# Substitutions in a nanobody against a cyclin-like domain-containing protein

The target is a cyclin-like domain-containing protein from Mesangiospermae.

Target sequence: MKILGEALKLCQPINSNSISVHRPRFCTLLQLNKSAQELAAHIGEVVINKCFCTRRNPISISAADIYLACQLEDKRKTQAEICKVTGLTEVTLCKVYKELQQCPP

Starting nanobody, numbered sequentially rather than by an antibody scheme: QVQLVESGGGLVQPGGSLRLSCAASGSISSFVSVGWYRQAPGEQRESVASMIMNYLTRYADSVKGRFTISRDNAKNTVALQMNSLKPEDTAVYYCHAIDIDYDYRYHYWGQGTQVTVSS

Predicted starting complex, target first:
């Protein structure tokens, strides 16, 4: 078990297999275009490789990646639509994507 | 009220360089996306470069390899280094930022700075 350092915001690397398994399924169910899917994948890569600040399960991370990508690519999906497909609550989805936005390099 | 202020535009010869800067009234790292759009006369405004989540950079195909977006935390600015400029790069360049609150997406725009590439 790694020790939390001087800052409680230090994170551990995430197992990438879990995130990459869920994202394609959710993208299919939400009927996302290629641009949105590619951006969601790039966001996920940032989380896996450079963002150490999340302890959320892979479904939550995948959902947040997709939500953020949809909002940035102007292919709007509401939090409710994402939650229906992923099973998250809107409260959880909101918290997770805010955490992802704030991860340090 | 978020305010974005661009600087660094001007007239330059083909092959030259310019560096644009965008300053925000609040912390620039708080935006989900910050970057640059441009609009030439008679054209629609197009995305040039963006920095998403303070890490992920995206570029229009027409500027890849020539333009570099970067952030200066000490100055709270985002910069666009434009090298190997071409007449086709002539446009008004706008700083742009996106913030997301729940399902609401907020867009913020600067006033624009003119870049002219000509002999």
């Amino acid at each position: 078990m790694k020790i939390l350092g001087e800052a409680l915001k230090l994170c551990q690397p995430i197992n990438s297999n879990s995130i990459s398994v869920h994202r394609p399924r959710f993208c299919t169910l939400l009927q996302l275009n290629k641009s949105a899917q590619e951006l969601a994948a790039h966001i996920g890569e940032v989380v896996i490789n450079k963002c150490f600040c999340t302890r959320r399960n892979p479904i939550s991370i995948s959902a947040a990646d997709i939500y953020l990508a949809c909002q940035l690519e102007d292919k709007r999906k509401t939090q409710a639509e994402i939650c229906k497909v992923t099973g998250l609550t809107e409260v959880t989805l909101c918290k997770v994507y805010k955490e992802l936005q704030q991860c340090p390099p | 009220q978020v305010q974005l202020v661009e600087s660094g535009g001007g007239l330059v010869q083909p092959g030259g360089s310019l560096r644009l800067s965008c300053a925000a009234s609040g912390s620039i790292s708080s935006f989900v996306s910050v970057g640059w759009y441009r609009q030439a006369p008679g054209e629609q405004r197009e995305s040039v470069a963006s920095m998403i989540m303070n890490y992920l950079t995206r570029y229009a195909d027409s500027v890849k390899g020539r333009f570099t977006i970067s952030r200066d935390n000490a100055k709270n600015t985002v910069a666009l280094q434009m090298n190997s400029l071409k007449p086709e790069d002539t446009a008004v360049y706008y700083c742009h930022a996106i913030d997301i609150d729940y399902d609401y997406r907020y867009h913020y725009w600067g006033q624009g700075t003119q870049v002219t590439v000509s002999s």

All structures and binding outcomes here are computed predictions, with no experiment behind them.

## L to D at position 56

The binder's L56, in CDR2, packs against target H42 and V46. With the starting design as the baseline, D lowers predicted affinity. The variant cannot be placed reliably, so its contacts are unknown, but a charged carboxylate is probably a poor match for this largely nonpolar patch. L56 stays.

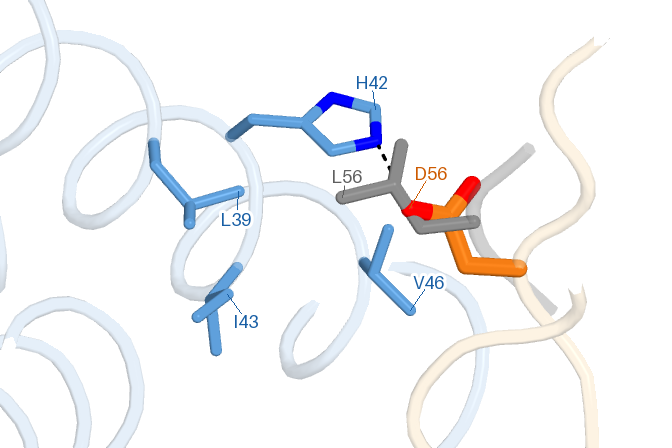
L to D at position 56 near target L39, H42, I43 and V46, with the old side chain gray, the new one orange and target residues blue. Here and below, any dashes link polar atoms that lie close in one sampled model; the text counts only contacts that most of the models share.

## V to A at position 32

In CDR1, V32 rests on target L68 and L72. The change to A seems to help predicted binding, and this design becomes the running best. A32 only grazes target L68, L72 and Y97, while the binder's M53 trades target L100 for Y97. The smaller side chain may let its neighbors settle more comfortably.

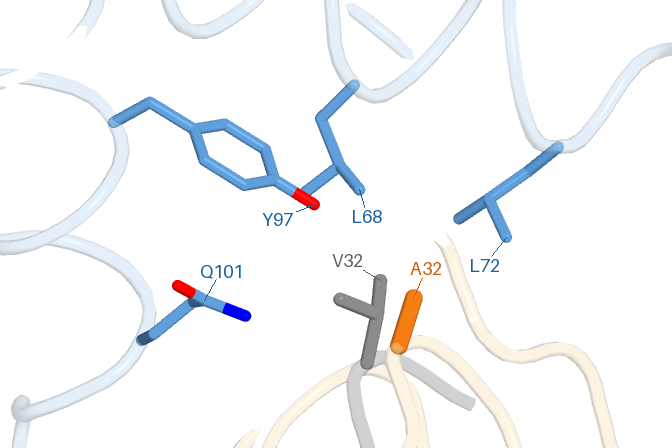
V to A at position 32, with target L68, L72, Y97 and Q101.

## M to R at position 53

M53, in CDR2, lies against target L68, Y97 and Q101. What R does to predicted binding is weaken it greatly, and M53 is kept. No dependable pose emerges. Methionine can mold itself to hydrophobic surfaces, whereas arginine would probably pay heavily to bury its charge there.

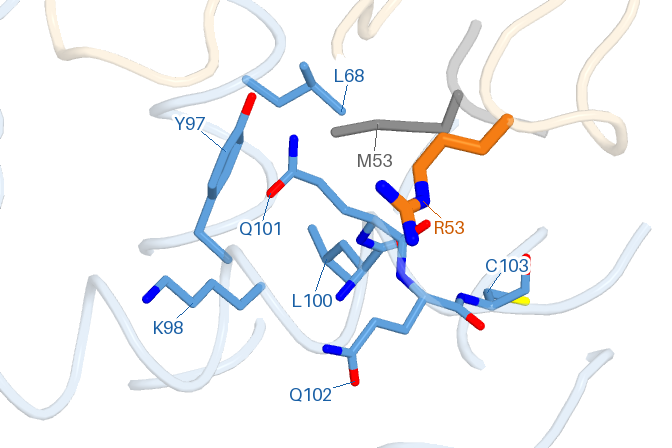
M to R at position 53, laid onto the earlier design's pose, with target residues including L68, Y97, L100 and Q101.

## A to P at position 32

A32 makes only light contact with target L68, L72 and Y97. Modelled engagement of the target persists about unchanged with P, so the running best keeps A32. Proline brushes the same residues and also Q101. Its ring folds back onto the backbone, perhaps making it compact enough to fit.

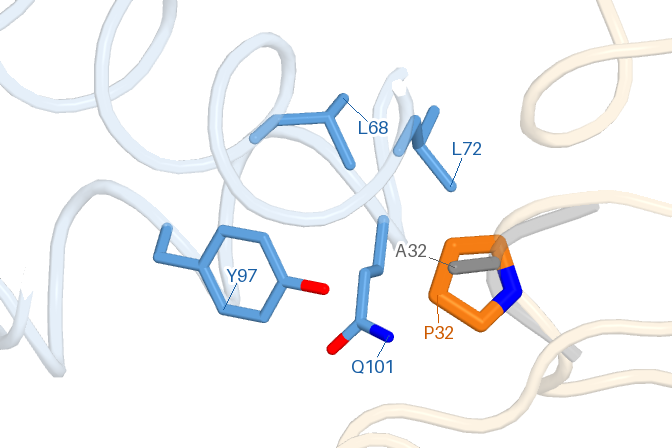
A to P at position 32, with target L68, L72, Y97 and Q101.

## A to M at position 32

The same alanine, just within reach of target L68, L72 and Y97, now becomes methionine. The variant's predicted affinity decreases sharply, and A32 remains. M32 packs on target L68 and L72, but the binder's I98 loses L72, R105 stops packing on R76, and M53 exchanges Y97 for I43. A long side chain apparently gains its own contacts by displacing others.

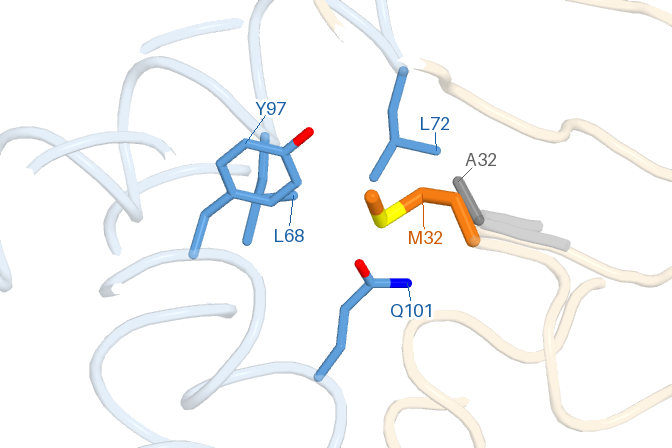
A to M at position 32, with target L68, L72, Y97 and Q101.

## Y to H at position 102

In CDR3, Y102 packs on target Q79 and hydrogen bonds to E90, while its backbone bonds to Y67. With H here, the binder is expected to bind less strongly, so Y102 stays. H102 keeps the Y67 and Q79 contacts but loses E90, probably because it lacks tyrosine's reach. Contacts also shift elsewhere, including loss of the bond from the binder's Y55 to the backbone of target L100.

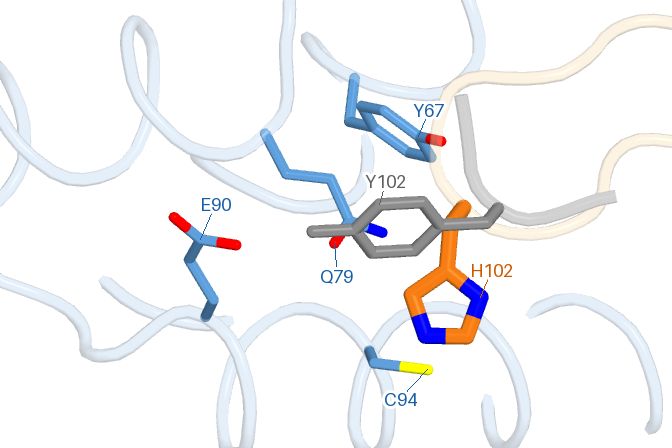
Y to H at position 102, with target Y67, Q79, E90 and C94.

## F to M at position 31

F31, in CDR1, has no persistent contact with the target. Against the running best, M raises predicted affinity and is carried forward alongside A32. M31 makes no lasting contact either, so the contacts do not explain the gain.

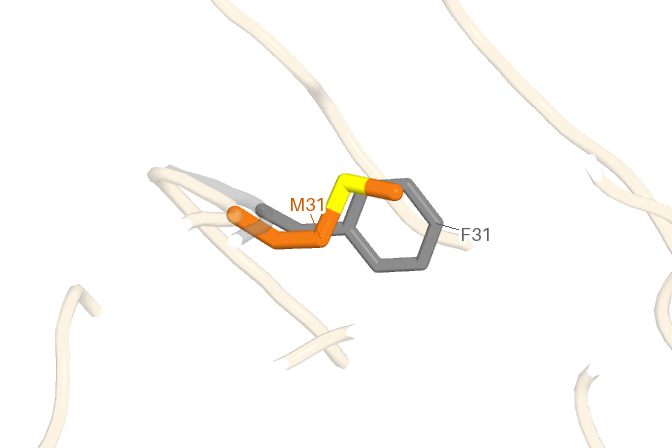
F to M at position 31, with no target residue close enough to draw.

## S to N at position 33 and T to P at position 57

S33 in CDR1 skims target L72, and T57 in CDR2 makes no regular target contact. Together the substitutions seem to help predicted binding, and both join the running best. N33 still skims L72 and P57 stays clear, while the binder's M53 regains target L100 and N54 stops packing on P105. An adjustment of loop shape is plausible, but neither substitution can be credited alone.

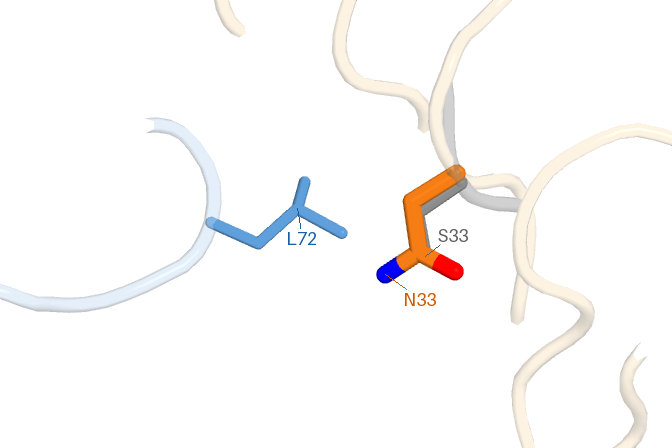
S to N at position 33, with target L72.

## Y to S at position 102 and D to E at position 103

The binder's Y102 contacts target Y67, Q79 and E90. Its neighbor D103 packs on T78 and Q79 and hydrogen bonds to Y67, R76 and the backbone of Q79. The pair is predicted to weaken binding greatly, and neither is kept.

S102 retains only the backbone bond to Y67. E103 holds on to Q79 alone and brings its negative charge near target E90. Lost contacts and repulsion probably both contribute, though the two substitutions' effects cannot be separated.

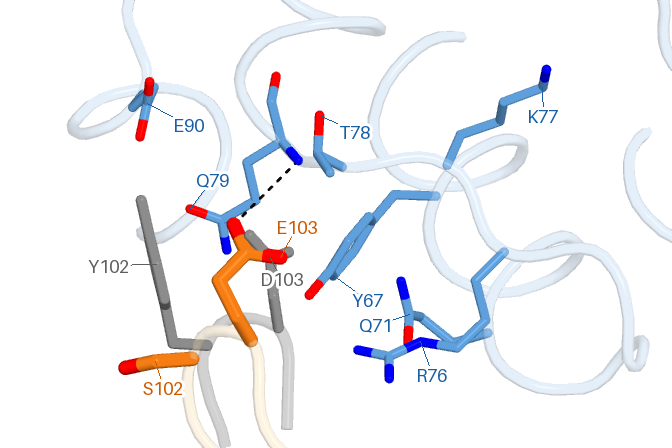
Y to S at position 102 and D to E at position 103, with target residues including Y67, R76, T78, Q79 and E90.

## M to R at position 53 in the updated design

In the current running best, M53 packs on target L68, Y97, L100 and Q101. Modelled engagement wanes steeply with R, and methionine stays. R53 only grazes target V46, L100 and Q101. The binder's S30 loses its bond to Q101, and Y55 loses V47 and C103. A new salt bridge from R105 to target D74 apparently cannot make up for vacating the hydrophobic site.

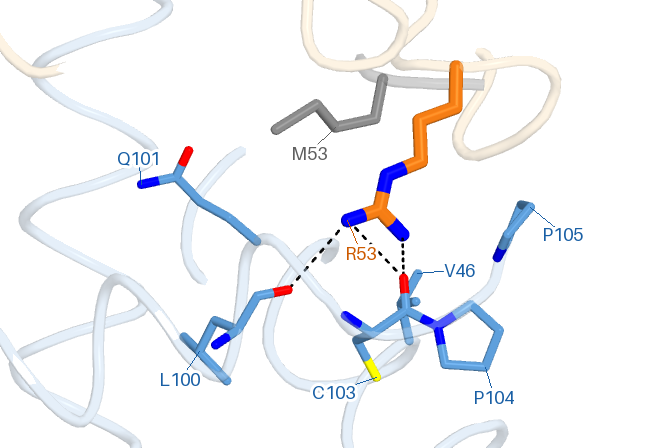
M to R at position 53, with the old binder laid onto the new pose, near target V46, L100, Q101, C103, P104 and P105.

## R to Y at position 105

R105, in CDR3, hydrogen bonds to the backbones of target Q71 and E73 and packs on R76, despite their like charges. The Y variant's predicted affinity falls a long way, so R105 is retained. The variant has no trustworthy pose. Tyrosine probably cannot replace arginine's ability to donate several hydrogen bonds from a long, flexible arm.

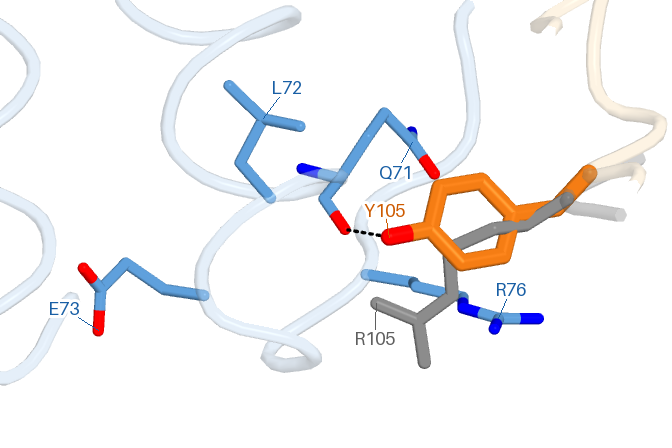
R to Y at position 105, with target Q71, L72, E73 and R76.

## D to E at position 99 and Y to D at position 104

Within CDR3, D99 has no sustained target contact and Y104 just brushes target R76. With both substitutions, the binder is expected to bind about as strongly, and the running best stands. E99 remains clear and D104 still only brushes R76, although the binder's N54 gains a bond to the backbone of target C103. Both positions appear peripheral.

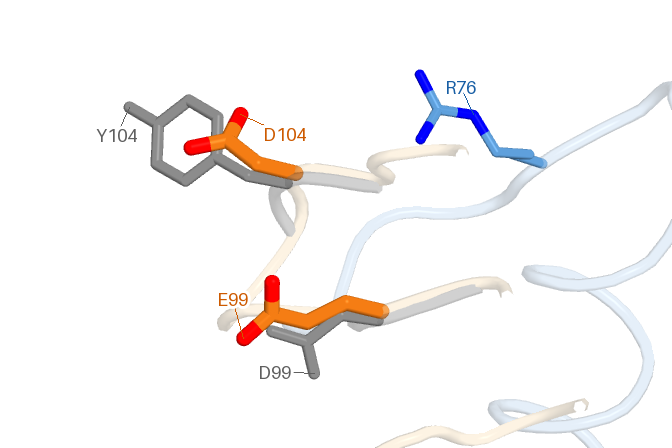
Y to D at position 104 and D to E at position 99, with target R76.

## Y to M at position 55

Y55, in CDR2, packs on target V46, V47, K50 and C103 and hydrogen bonds to the backbone of L100. Relative to the running best, M keeps predicted affinity near baseline and is not adopted. M55 preserves the packing on V46, V47 and C103, loses the L100 bond, and bonds to K50 through its backbone. Nonpolar bulk seems to matter more here than the ring or hydroxyl.

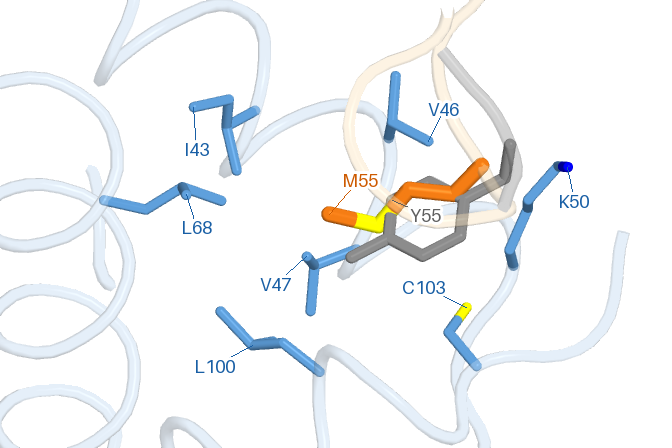
Y to M at position 55, with target residues including V46, V47, K50, L100 and C103.

## R to D at position 105

This substitution reverses the charge of R105, which bonds to the backbones of target Q71 and E73 and lies against R76. It seems to hurt predicted binding badly, and R105 stays. D105 forms a salt bridge with R76, but both backbone bonds disappear, and the binder's Y55 loses target V47. Taken with the tyrosine result, this suggests that arginine's hydrogen bonds outweigh charge matching with R76.

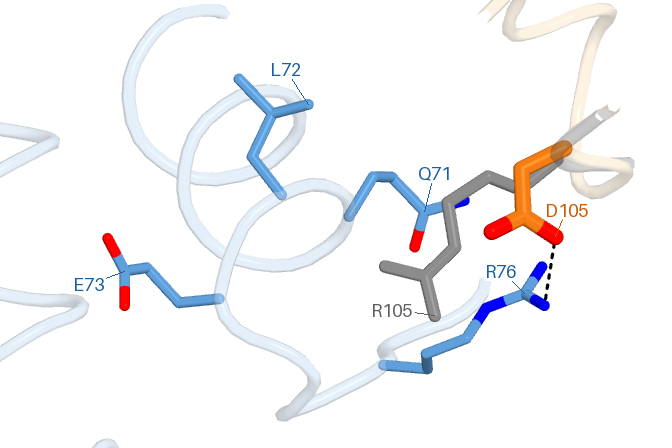
R to D at position 105, with target Q71, L72, E73 and R76.

## M to G at position 53

Glycine removes the side chain with which M53 reaches target L68, Y97, L100 and Q101. Its predicted effect is to weaken binding, so M53 remains. G53 has no stable contact, and the binder's S30 and Y55 lose their bonds to target Q101 and L100. An empty site costs less than arginine does, consistent with a preference for nonpolar filling and an added penalty for charge.

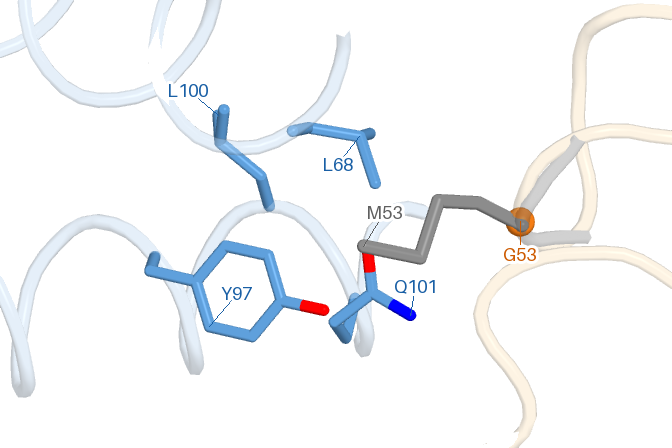
M to G at position 53, with target L68, Y97, L100 and Q101.

## D to R at position 103

The binder's D103 sits against target T78 and Q79, hydrogen bonding to Y67, R76 and the Q79 backbone. Modelled engagement drops markedly with R, and D103 is kept. No convincing pose is found. Arginine is much longer and its side chain donates hydrogen bonds where aspartate accepts them, so it probably cannot sustain this network.

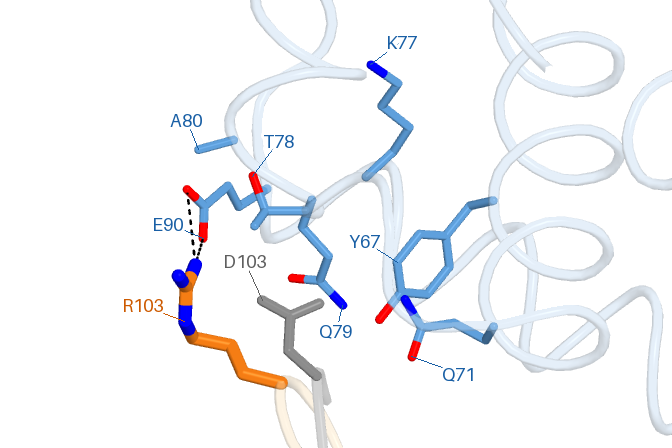
D to R at position 103, with target residues including Y67, K77, T78, Q79 and E90.

## The final design and what this target favors

The best design overall carries F to M at position 31, V to A at position 32, S to N at position 33 and T to P at position 57. Its predicted binding is far better than the starting design's, with moderate confidence in the modelled interface.

Final sequence: QVQLVESGGGLVQPGGSLRLSCAASGSISSMANVGWYRQAPGEQRESVASMIMNYLPRYADSVKGRFTISRDNAKNTVALQMNSLKPEDTAVYYCHAIDIDYDYRYHYWGQGTQVTVSS

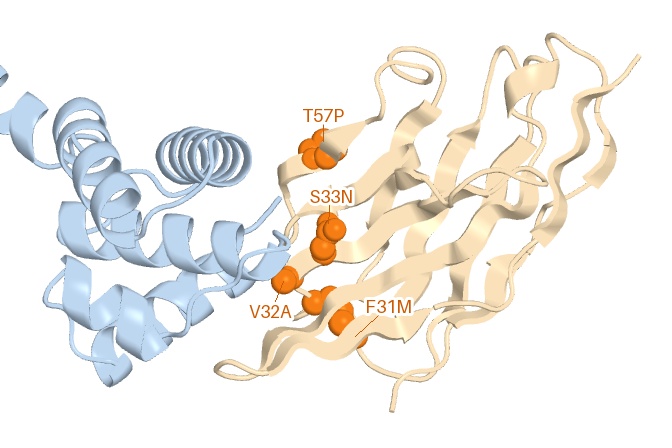
The final complex, with the target pale blue, the binder pale orange and side chains that differ from the start as orange spheres.

The predictions favor nonpolar side chains in CDR2: M53 against target L68, Y97 and L100, L56 against H42 and I43, and Y or M at position 55 against V46, V47 and C103. The binder's I52 and I98 also cover target L72, though neither was varied. Nearby, position 32 does best with a compact A or P. The retained substitutions at 31, 33 and 57 make little or no contact and may act indirectly.

In CDR3, the predictions favor precise hydrogen bonding: Y102 reaching target E90, a short acidic D103 beside Y67 and Q79, and R105 bonding to the backbones of Q71 and E73. They argue against a long side chain at binder position 32, arginine or glycine at 53, aspartate at 56, a shorter residue at 102, and charge reversal at 103 or 105.